Designing a minibinder against a DUF4265 domain protein

The target is a DUF4265 domain-containing protein from Actinomycetes.

Target sequence: MTVDSNHLVTAVLEKSGHRTLRVALVVDHPDRDQLHELLHAKVVEADLPHEWLQGTYLAVDLPPGTDPTALVKTLEAPAQTGALHWEIDS

Starting minibinder: SKKYLFYVPAPKWYKKIMTLEQAATLDVMPLLRRYVRVKGELKAKVETKGDRGRVIVTFIKDGRNGIAIANVTLENPKLFRIDMDVSIN

The two are predicted to dock like this:
């Protein structure tokens, strides 16, 4: 809960039902650019709001009820080889 | 301007591959989507000066220029504290 005031600060606990899929590509990994293109295409295909930071770090918004399975499947092998890190914030 | 204070779980792996400010930027952008209802492109910049870092995000909301400036600290090893100021002109 937020209060709209220039002089008040209210702590907001995240309650929206949205989750964030956080992905970080390993900058020096040889597959980094290919993974960027793949992940971008998958997220656009899924029509999910997302943001890249420095072309390397990706935040994907998961609205309530969104099934992330297809995205997670794309991440599993690269994560196992150390090409990226990921987690879902809940 | 409007002020927000968020407590957000830190990613388990962030210290291995990114700075605190980079990791926190990944959280600031979804918060802008959820609580400020920004729908357009978010342009994020991480700024460090001295021993402090901050996240700066610019955007367009309802045809107006917006800027969010967030100071990020670790409340504890697993929890970010984000103090965010948002101005829409």
């Amino acid at each position: 809960m937020t209060v709209d005031s220039n002089h008040l600060v209210t702590a907001v606990l995240e309650k929206s039902g949205h989750r964030t899929l956080r992905v970080a590509l390993v900058v020096d990994h040889p597959d980094r650019d290919q993974l960027h293109e793949l992940l971008h295409a998958k997220v656009v295909e899924a029509d999910l709001p997302h943001e890249w930071l420095q072309g390397t770090y990706l935040a994907v918004d998961l609205p309530p009820g969104t099934d992330p399975t297809a995205l997670v499947k794309t991440l599993e092998a690269p994560a196992q080889t150390g090409a990226l890190h990921w987690e879902i914030d809940s | 301007s409007k002020k927000y204070l968020f407590y957000v779980p830190a990613p388990k792996w962030y210290k291995k591959i990114m700075t605190l400010e980079q990791a926190a930027t990944l959280d600031v952008m979804p918060l802008l989507r959820r609580y400020v209802r920004v729908k357009g492109e978010l342009k994020a910049k991480v700024e460090t000066k001295g021993d402090r870092g901050r996240v700066i995000v610019t955007f367009i909301k309802d045809g107006r220029n917006g800027i969010a400036i967030a100071n990020v600290t670790l409340e504890n090893p697993k929890l970010f504290r984000i103090d965010m100021d948002v101005s829409i002109n």

All structures and mutation effects below are inferred from computer predictions rather than measured.

1. Could K2L/F6K/W13I/R33G weaken the interaction with the target? Yes, it is predicted to. In the starting binder, K2 and F6 on the first strand rest against target D4 and V12, and R33 on the first helix forms a salt bridge with target E51. The loop residue W13 lies against target R22, A24 and H85 through E87. The mutant cannot be placed reliably, and no single mutation can be blamed. The starting sequence remains the template, the best design so far, on which the next is built.

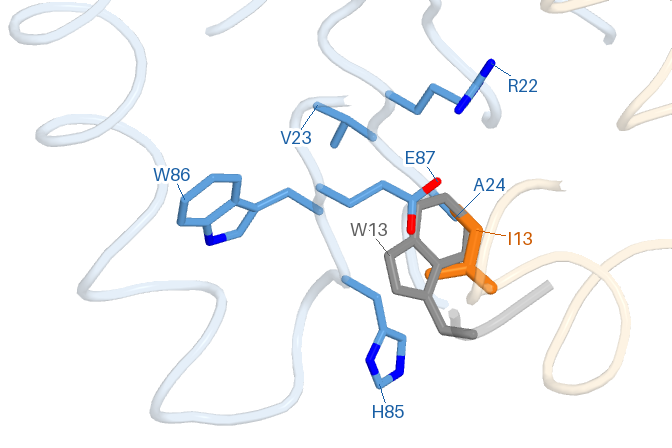
W13I near target R22, A24 and H85 through E87, with the old side chain gray, the new one orange and target residues blue. Here and below, any dashes link polar atoms that lie close in one sampled model; the text follows the consensus of the predictions, so the two can differ.

2. Is M29R something I'd regret ordering, binding-wise? Probably; predicted binding gets worse. Binder M29, on the first helix, leans on target E51. Arginine might seem a natural partner for glutamate, but the prediction finds no dependable arrangement for the complex, leaving the loss unexplained. The template keeps methionine.

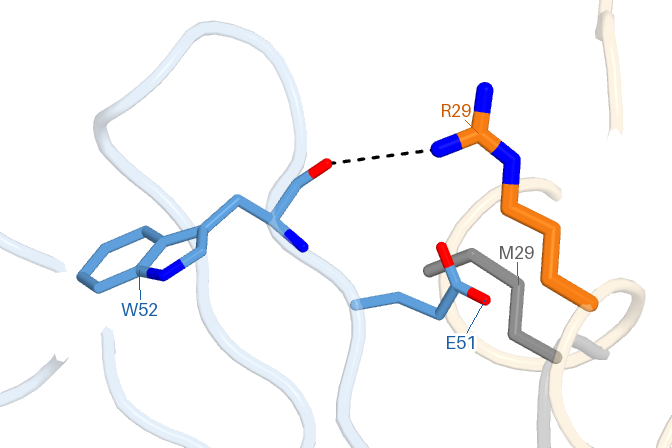
M29R beside target E51 and W52.

3. Is K2H/R34A likely to hurt the interaction? Yes, the prediction says so, and the pair is dropped. Binder R34, on the first helix, forms salt bridges with target E14 and D61 and hydrogen bonds to T20 and the backbone of R19. Alanine's methyl group can do none of this. That is a plausible cause, though position 2 changes too and the mutant's placement is uncertain.

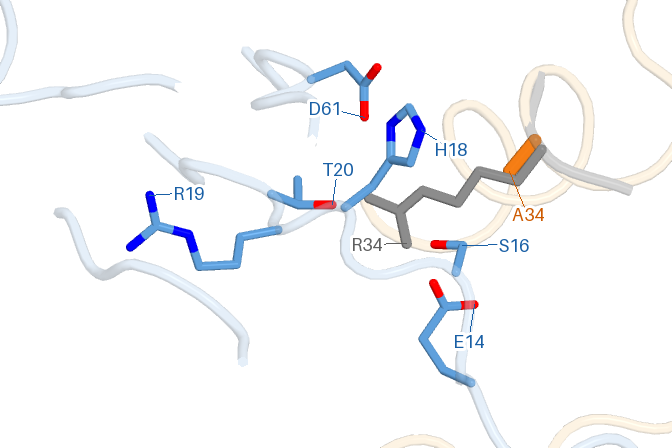
R34A, laid onto the earlier design's pose, near target E14, R19, T20 and D61.

4. Does V8T make the binder–target association less stable? No, predicted stability is about the same. Binder V8, on the first strand, only grazes target R22 and D89, so a similarly shaped threonine may have little to disturb. Its contacts cannot be read with confidence, and valine stays.

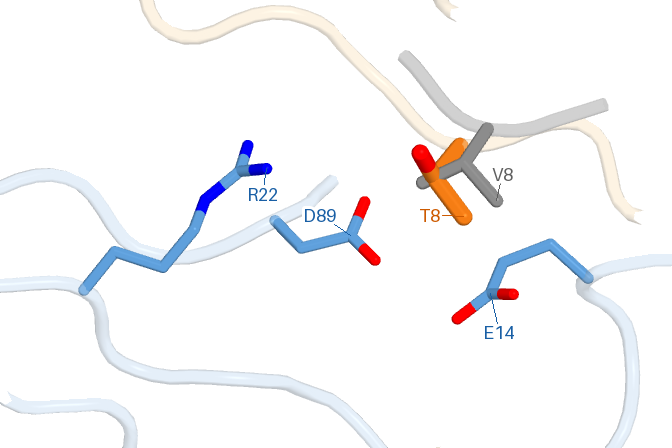
V8T with target E14, R22 and D89.

5. What happens to binding with A10S/R34Y? Predicted binding decreases. The binder's loop residue A10 hardly reaches target R22 and E87, whereas R34 is heavily engaged. Tyrosine has no positive charge for target E14 and D61, which makes it the likelier culprit, but there is no trustworthy model of the complex to check. Neither mutation is kept.

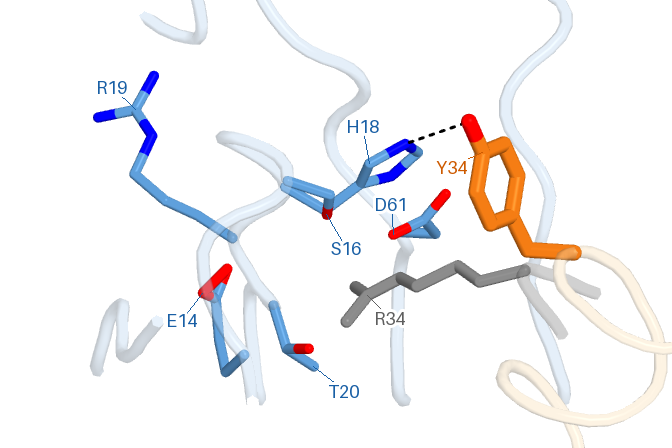
R34Y near target E14, H18, T20 and D61.

6. Could P30I weaken the interaction? Unlikely; it is predicted to strengthen it greatly. Proline at this spot in the binder's first helix just brushes target T20 and A59. Isoleucine settles against target H50, A59, V60 and D61, and nearby binder L26 picks up target E51 and L53 while losing L58. The branched hydrophobic side chain probably fills space that proline left open, and removing proline may also steady the helix. This design becomes the template.

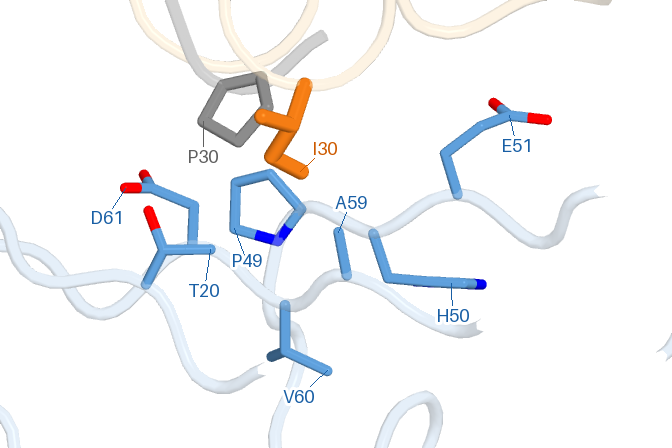
P30I among target H50, A59, V60 and D61.

7. Would I regret ordering R34K? Probably; predicted binding gets much worse. Lysine keeps the salt bridge to target D61 and the hydrogen bond to T20, but loses the links to E14 and the R19 backbone. Positive charge alone seems insufficient, since arginine's broad guanidinium group can bond in more directions than lysine's single amine. The template keeps R34.

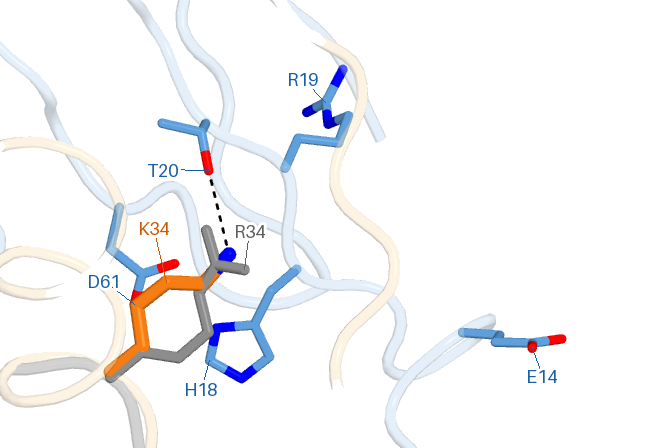
R34K with target E14, R19, T20 and D61.

8. Is Q22G likely to hurt the interaction? Yes, the predicted harm is large. Binder Q22, early in the first helix, lies against target L53 and Y57 and hydrogen bonds to Q54. Glycine retains only a faint touch on L53. The missing side chain probably explains the drop, perhaps along with glycine's tendency to loosen helices. Glutamine stays.

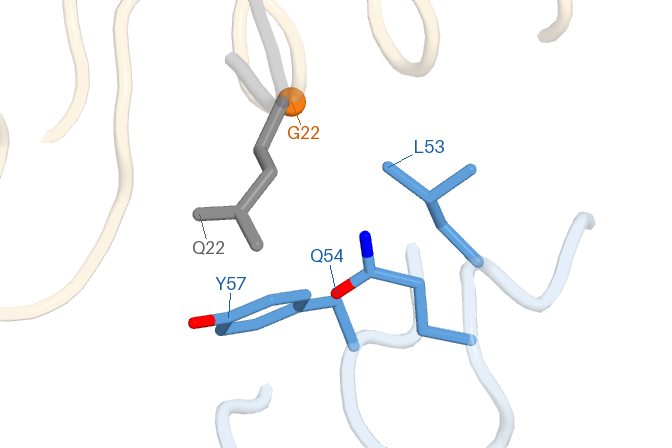
Q22G facing target L53, Q54 and Y57.

9. Does R34I make the association less stable? Yes, far less stable in the prediction, and it is discarded. Isoleucine still touches target D61 but gives up all of arginine's salt bridges and hydrogen bonds. Binder I30 also loses contact with target V60 and D61. The side chain that suits position 30 appears badly matched to the polar site one helical turn away.

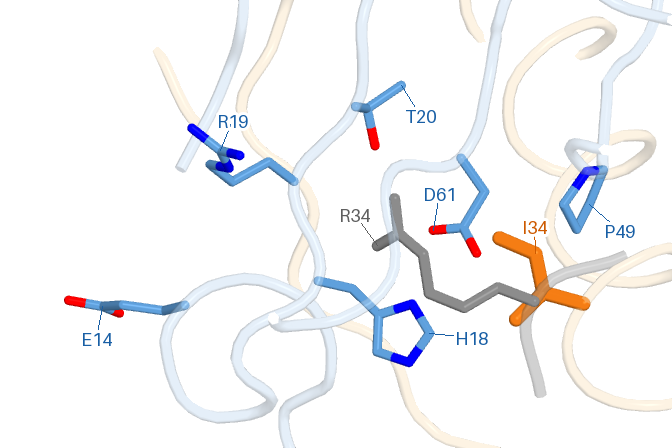
R34I near target E14, R19, T20 and D61.

10. Suppose we introduce K12S/M29N; what happens to binding? Predicted binding increases. In the binder's loop, S12 keeps the backbone hydrogen bond to target E87 and adds another through its hydroxyl. Neighboring W13 regains contact with target W86, while N29 rests on target E51 much as methionine did. The serine's bond is an appealing explanation, but the two mutations are not tested separately. Both enter the template.

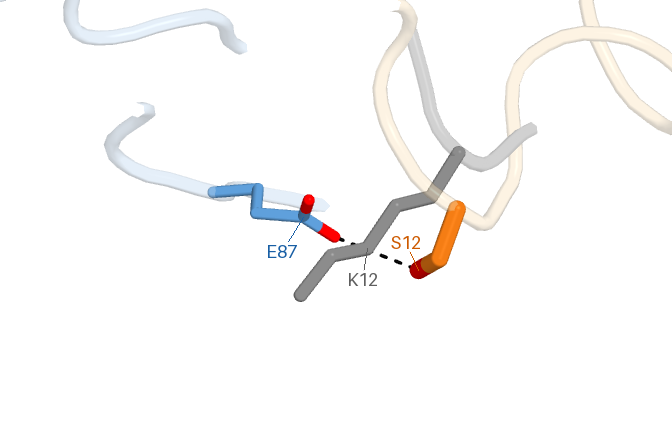
K12S next to target E87.

11. Could K2E/P9L/M18L/R34H weaken the interaction? Yes, it is predicted to weaken it severely. In the template, K2 is peripheral, P9 touches target D89 and bonds through its backbone to R22, and M18 lies on target Y57. Histidine is shorter than arginine and mostly neutral, so it probably cannot replace binder R34 at target D61. With several changes and no reliable pose, the cause stays open, and the set is dropped.

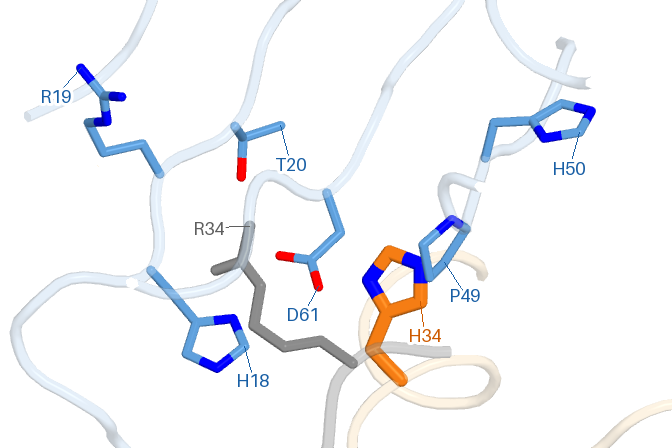
R34H near target H18, R19, T20 and D61.

12. Is L26F/I30K an order I'd regret? Probably; predicted binding gets far worse. Binder L26 nestles among target E51, L53, Y57 and A59, and I30 covers H50, A59 and D61. A rigid ring could crowd the first site, and a charge could be poorly accommodated in the second. No convincing complex emerges to tell these apart, so L26 and I30 stay.

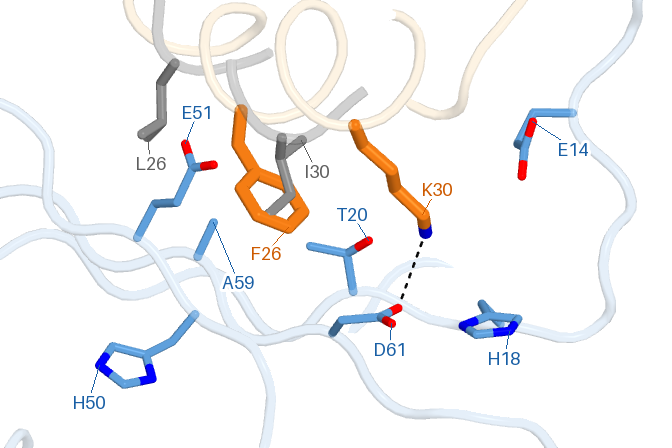
L26F/I30K near target H50, E51, A59 and D61.

13. Is K3T/A10V/K15G/K16D likely to hurt the interaction? No, it is predicted to help. Binder K3, on the first strand, has backbone hydrogen bonds to target L8, T10 and A11, whereas T3 only skims L8 and V9. Binder loop positions 10, 15 and 16 make no lasting contact after the change. Binder L5 gains target V9 and W13 regains target E87, but other contacts disappear, so the interface does not readily explain the gain. All four mutations pass into the template together.

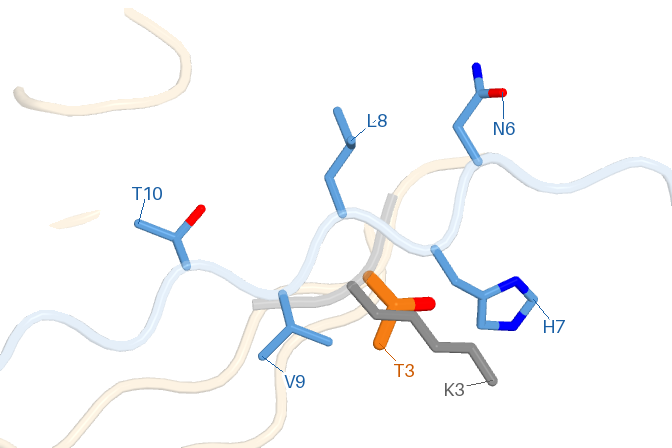
K3T beside target L8, V9 and T10.

14. Does N29K/S87T make the association less stable? No, computed stability is about the same. Binder K29 adds a salt bridge to target E51, and binder position 87, on the fifth strand, stays off the interface. The new charge pair may add little because binder R33 already pairs with that glutamate. The template is unchanged.

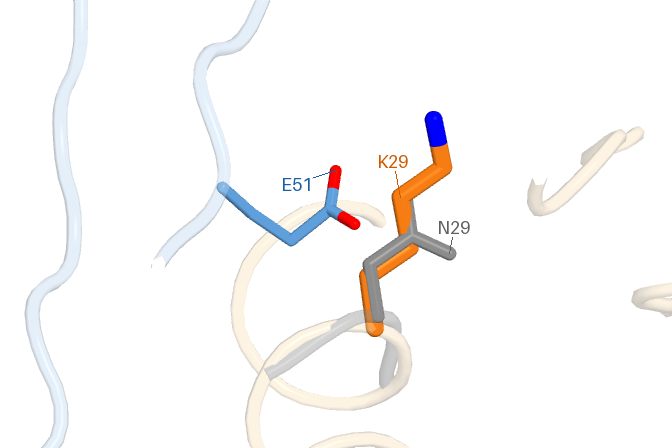
N29K beside target E51.

15. What happens to binding with N29A? Predicted binding stays put. Even alanine touches target E51, and the small contact shifts around it have no clear net effect. Binder position 29 seems to ask little of its side chain in this template, although arginine fared worse in the starting design. N29 is retained.

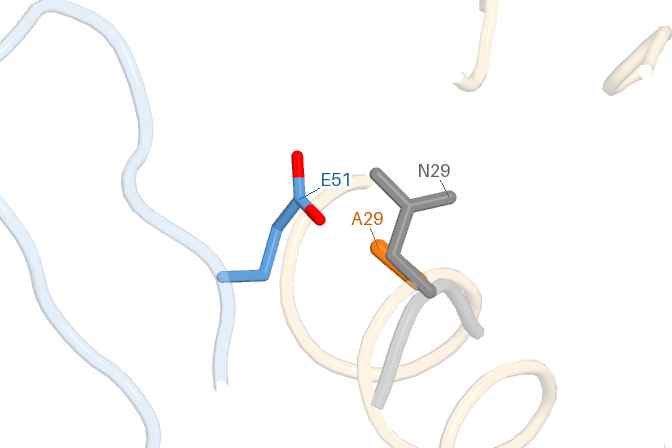
N29A beside target E51.

16. Could Y4A/Y7F weaken the interaction? Unlikely; predicted binding stays similar. On the binder's first strand, Y4 only grazes target T10, and its replacement grazes A11. Binder Y7 rests on target L13, a contact that phenylalanine does not maintain. These side chains appear to contribute little, and the template carries on with both tyrosines.

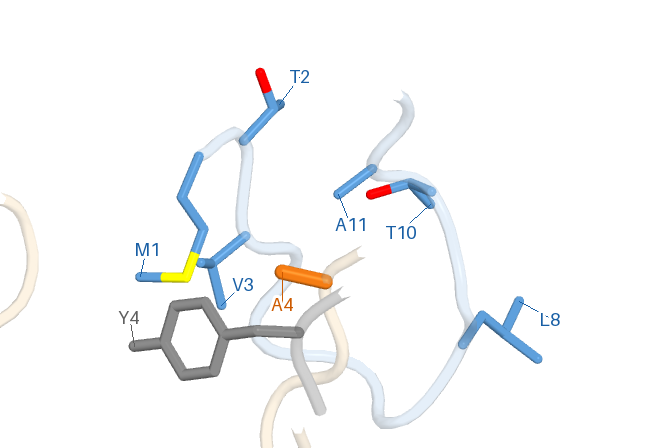
Y4A near target T10 and A11.

17. Would I regret ordering I30R? Probably; predicted binding falls sharply. Arginine hydrogen bonds to target T20 but abandons isoleucine's packing on H50 and A59, and it puts a positive charge close to target R22. Binder R34 also loses its bond to the target R19 backbone. Lost packing and charge repulsion probably outweigh the new bond, and isoleucine stays.

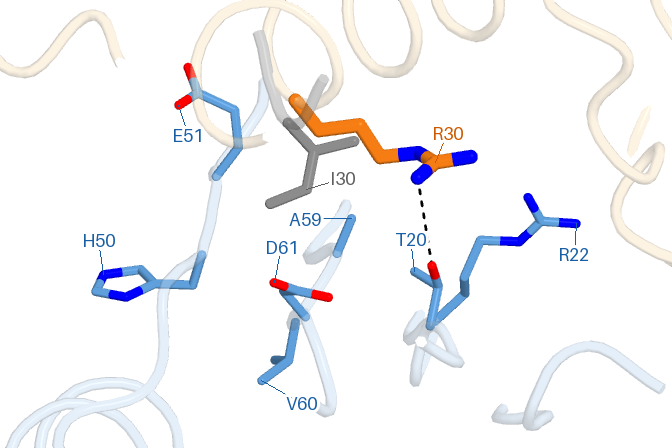
I30R with target T20, R22, H50 and A59.

18. Is Y7D/S12N/L26F/I30S likely to hurt the interaction? Yes, badly, according to the prediction. The mutations replace binder side chains that meet target L13, E87 and the patch around A59. Serine is probably too small and polar to stand in for binder I30, and L26F may add crowding. The complex is too uncertain to assign blame, and none is adopted.

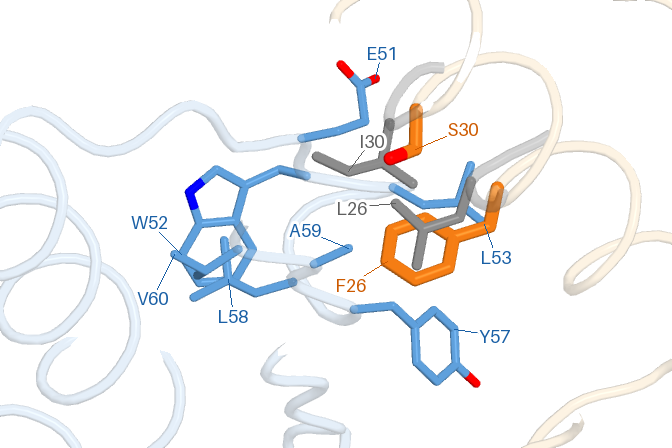
L26F/I30S near target E51, L53, Y57 and A59.

19. Does I30L make the association less stable? No, predicted stability is about the same. Leucine preserves the packing on target H50 and A59 and also reaches T20 and V60. The site seems to accept either of these similarly sized hydrophobic side chains. With no clear gain, the template keeps isoleucine.

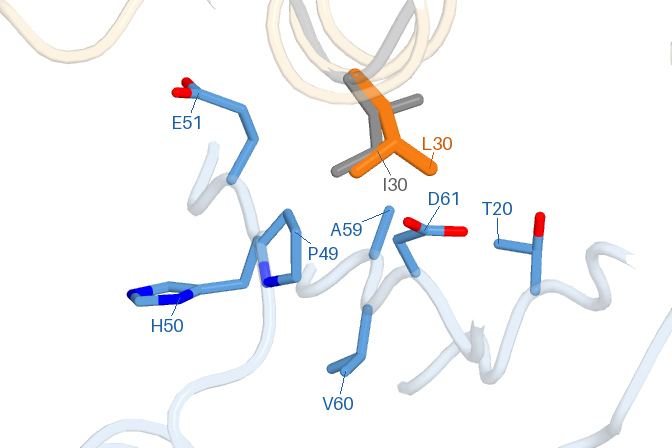
I30L among target T20, H50, A59 and V60.

The best design overall is design 13, which carries K3T/A10V/K12S/K15G/K16D/M29N/P30I. It is predicted to bind far better than the starting minibinder, with a confidently modelled interface.

Final sequence: SKTYLFYVPVPSWYGDIMTLEQAATLDVNILLRRYVRVKGELKAKVETKGDRGRVIVTFIKDGRNGIAIANVTLENPKLFRIDMDVSIN

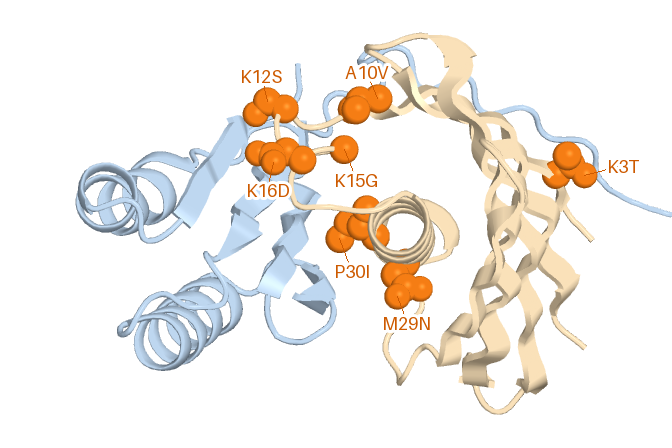
The final complex, with the target pale blue, the binder pale orange and side chains that differ from the start as orange spheres.

The predictions favor a binder whose first helix carries much of the interface. Position 30 wants a medium-sized hydrophobic side chain, isoleucine or leucine, against target H50 and A59. Position 34 wants arginine, bonding to target D61, T20 and the R19 backbone, and position 22 favors glutamine against target L53 and Q54. The favored model also has binder L26 on the patch around target Y57, binder W13 against target R22 through A24 and H85 through E87, and binder S12 bonded to target E87, though none of these is tested alone.

Binder positions 4 and 7 look more forgiving, as does 29 with asparagine, lysine or alanine. The changes to avoid, by these predictions, are replacing R34, even with lysine, stripping Q22 down to glycine, and putting proline or a positively charged side chain at position 30.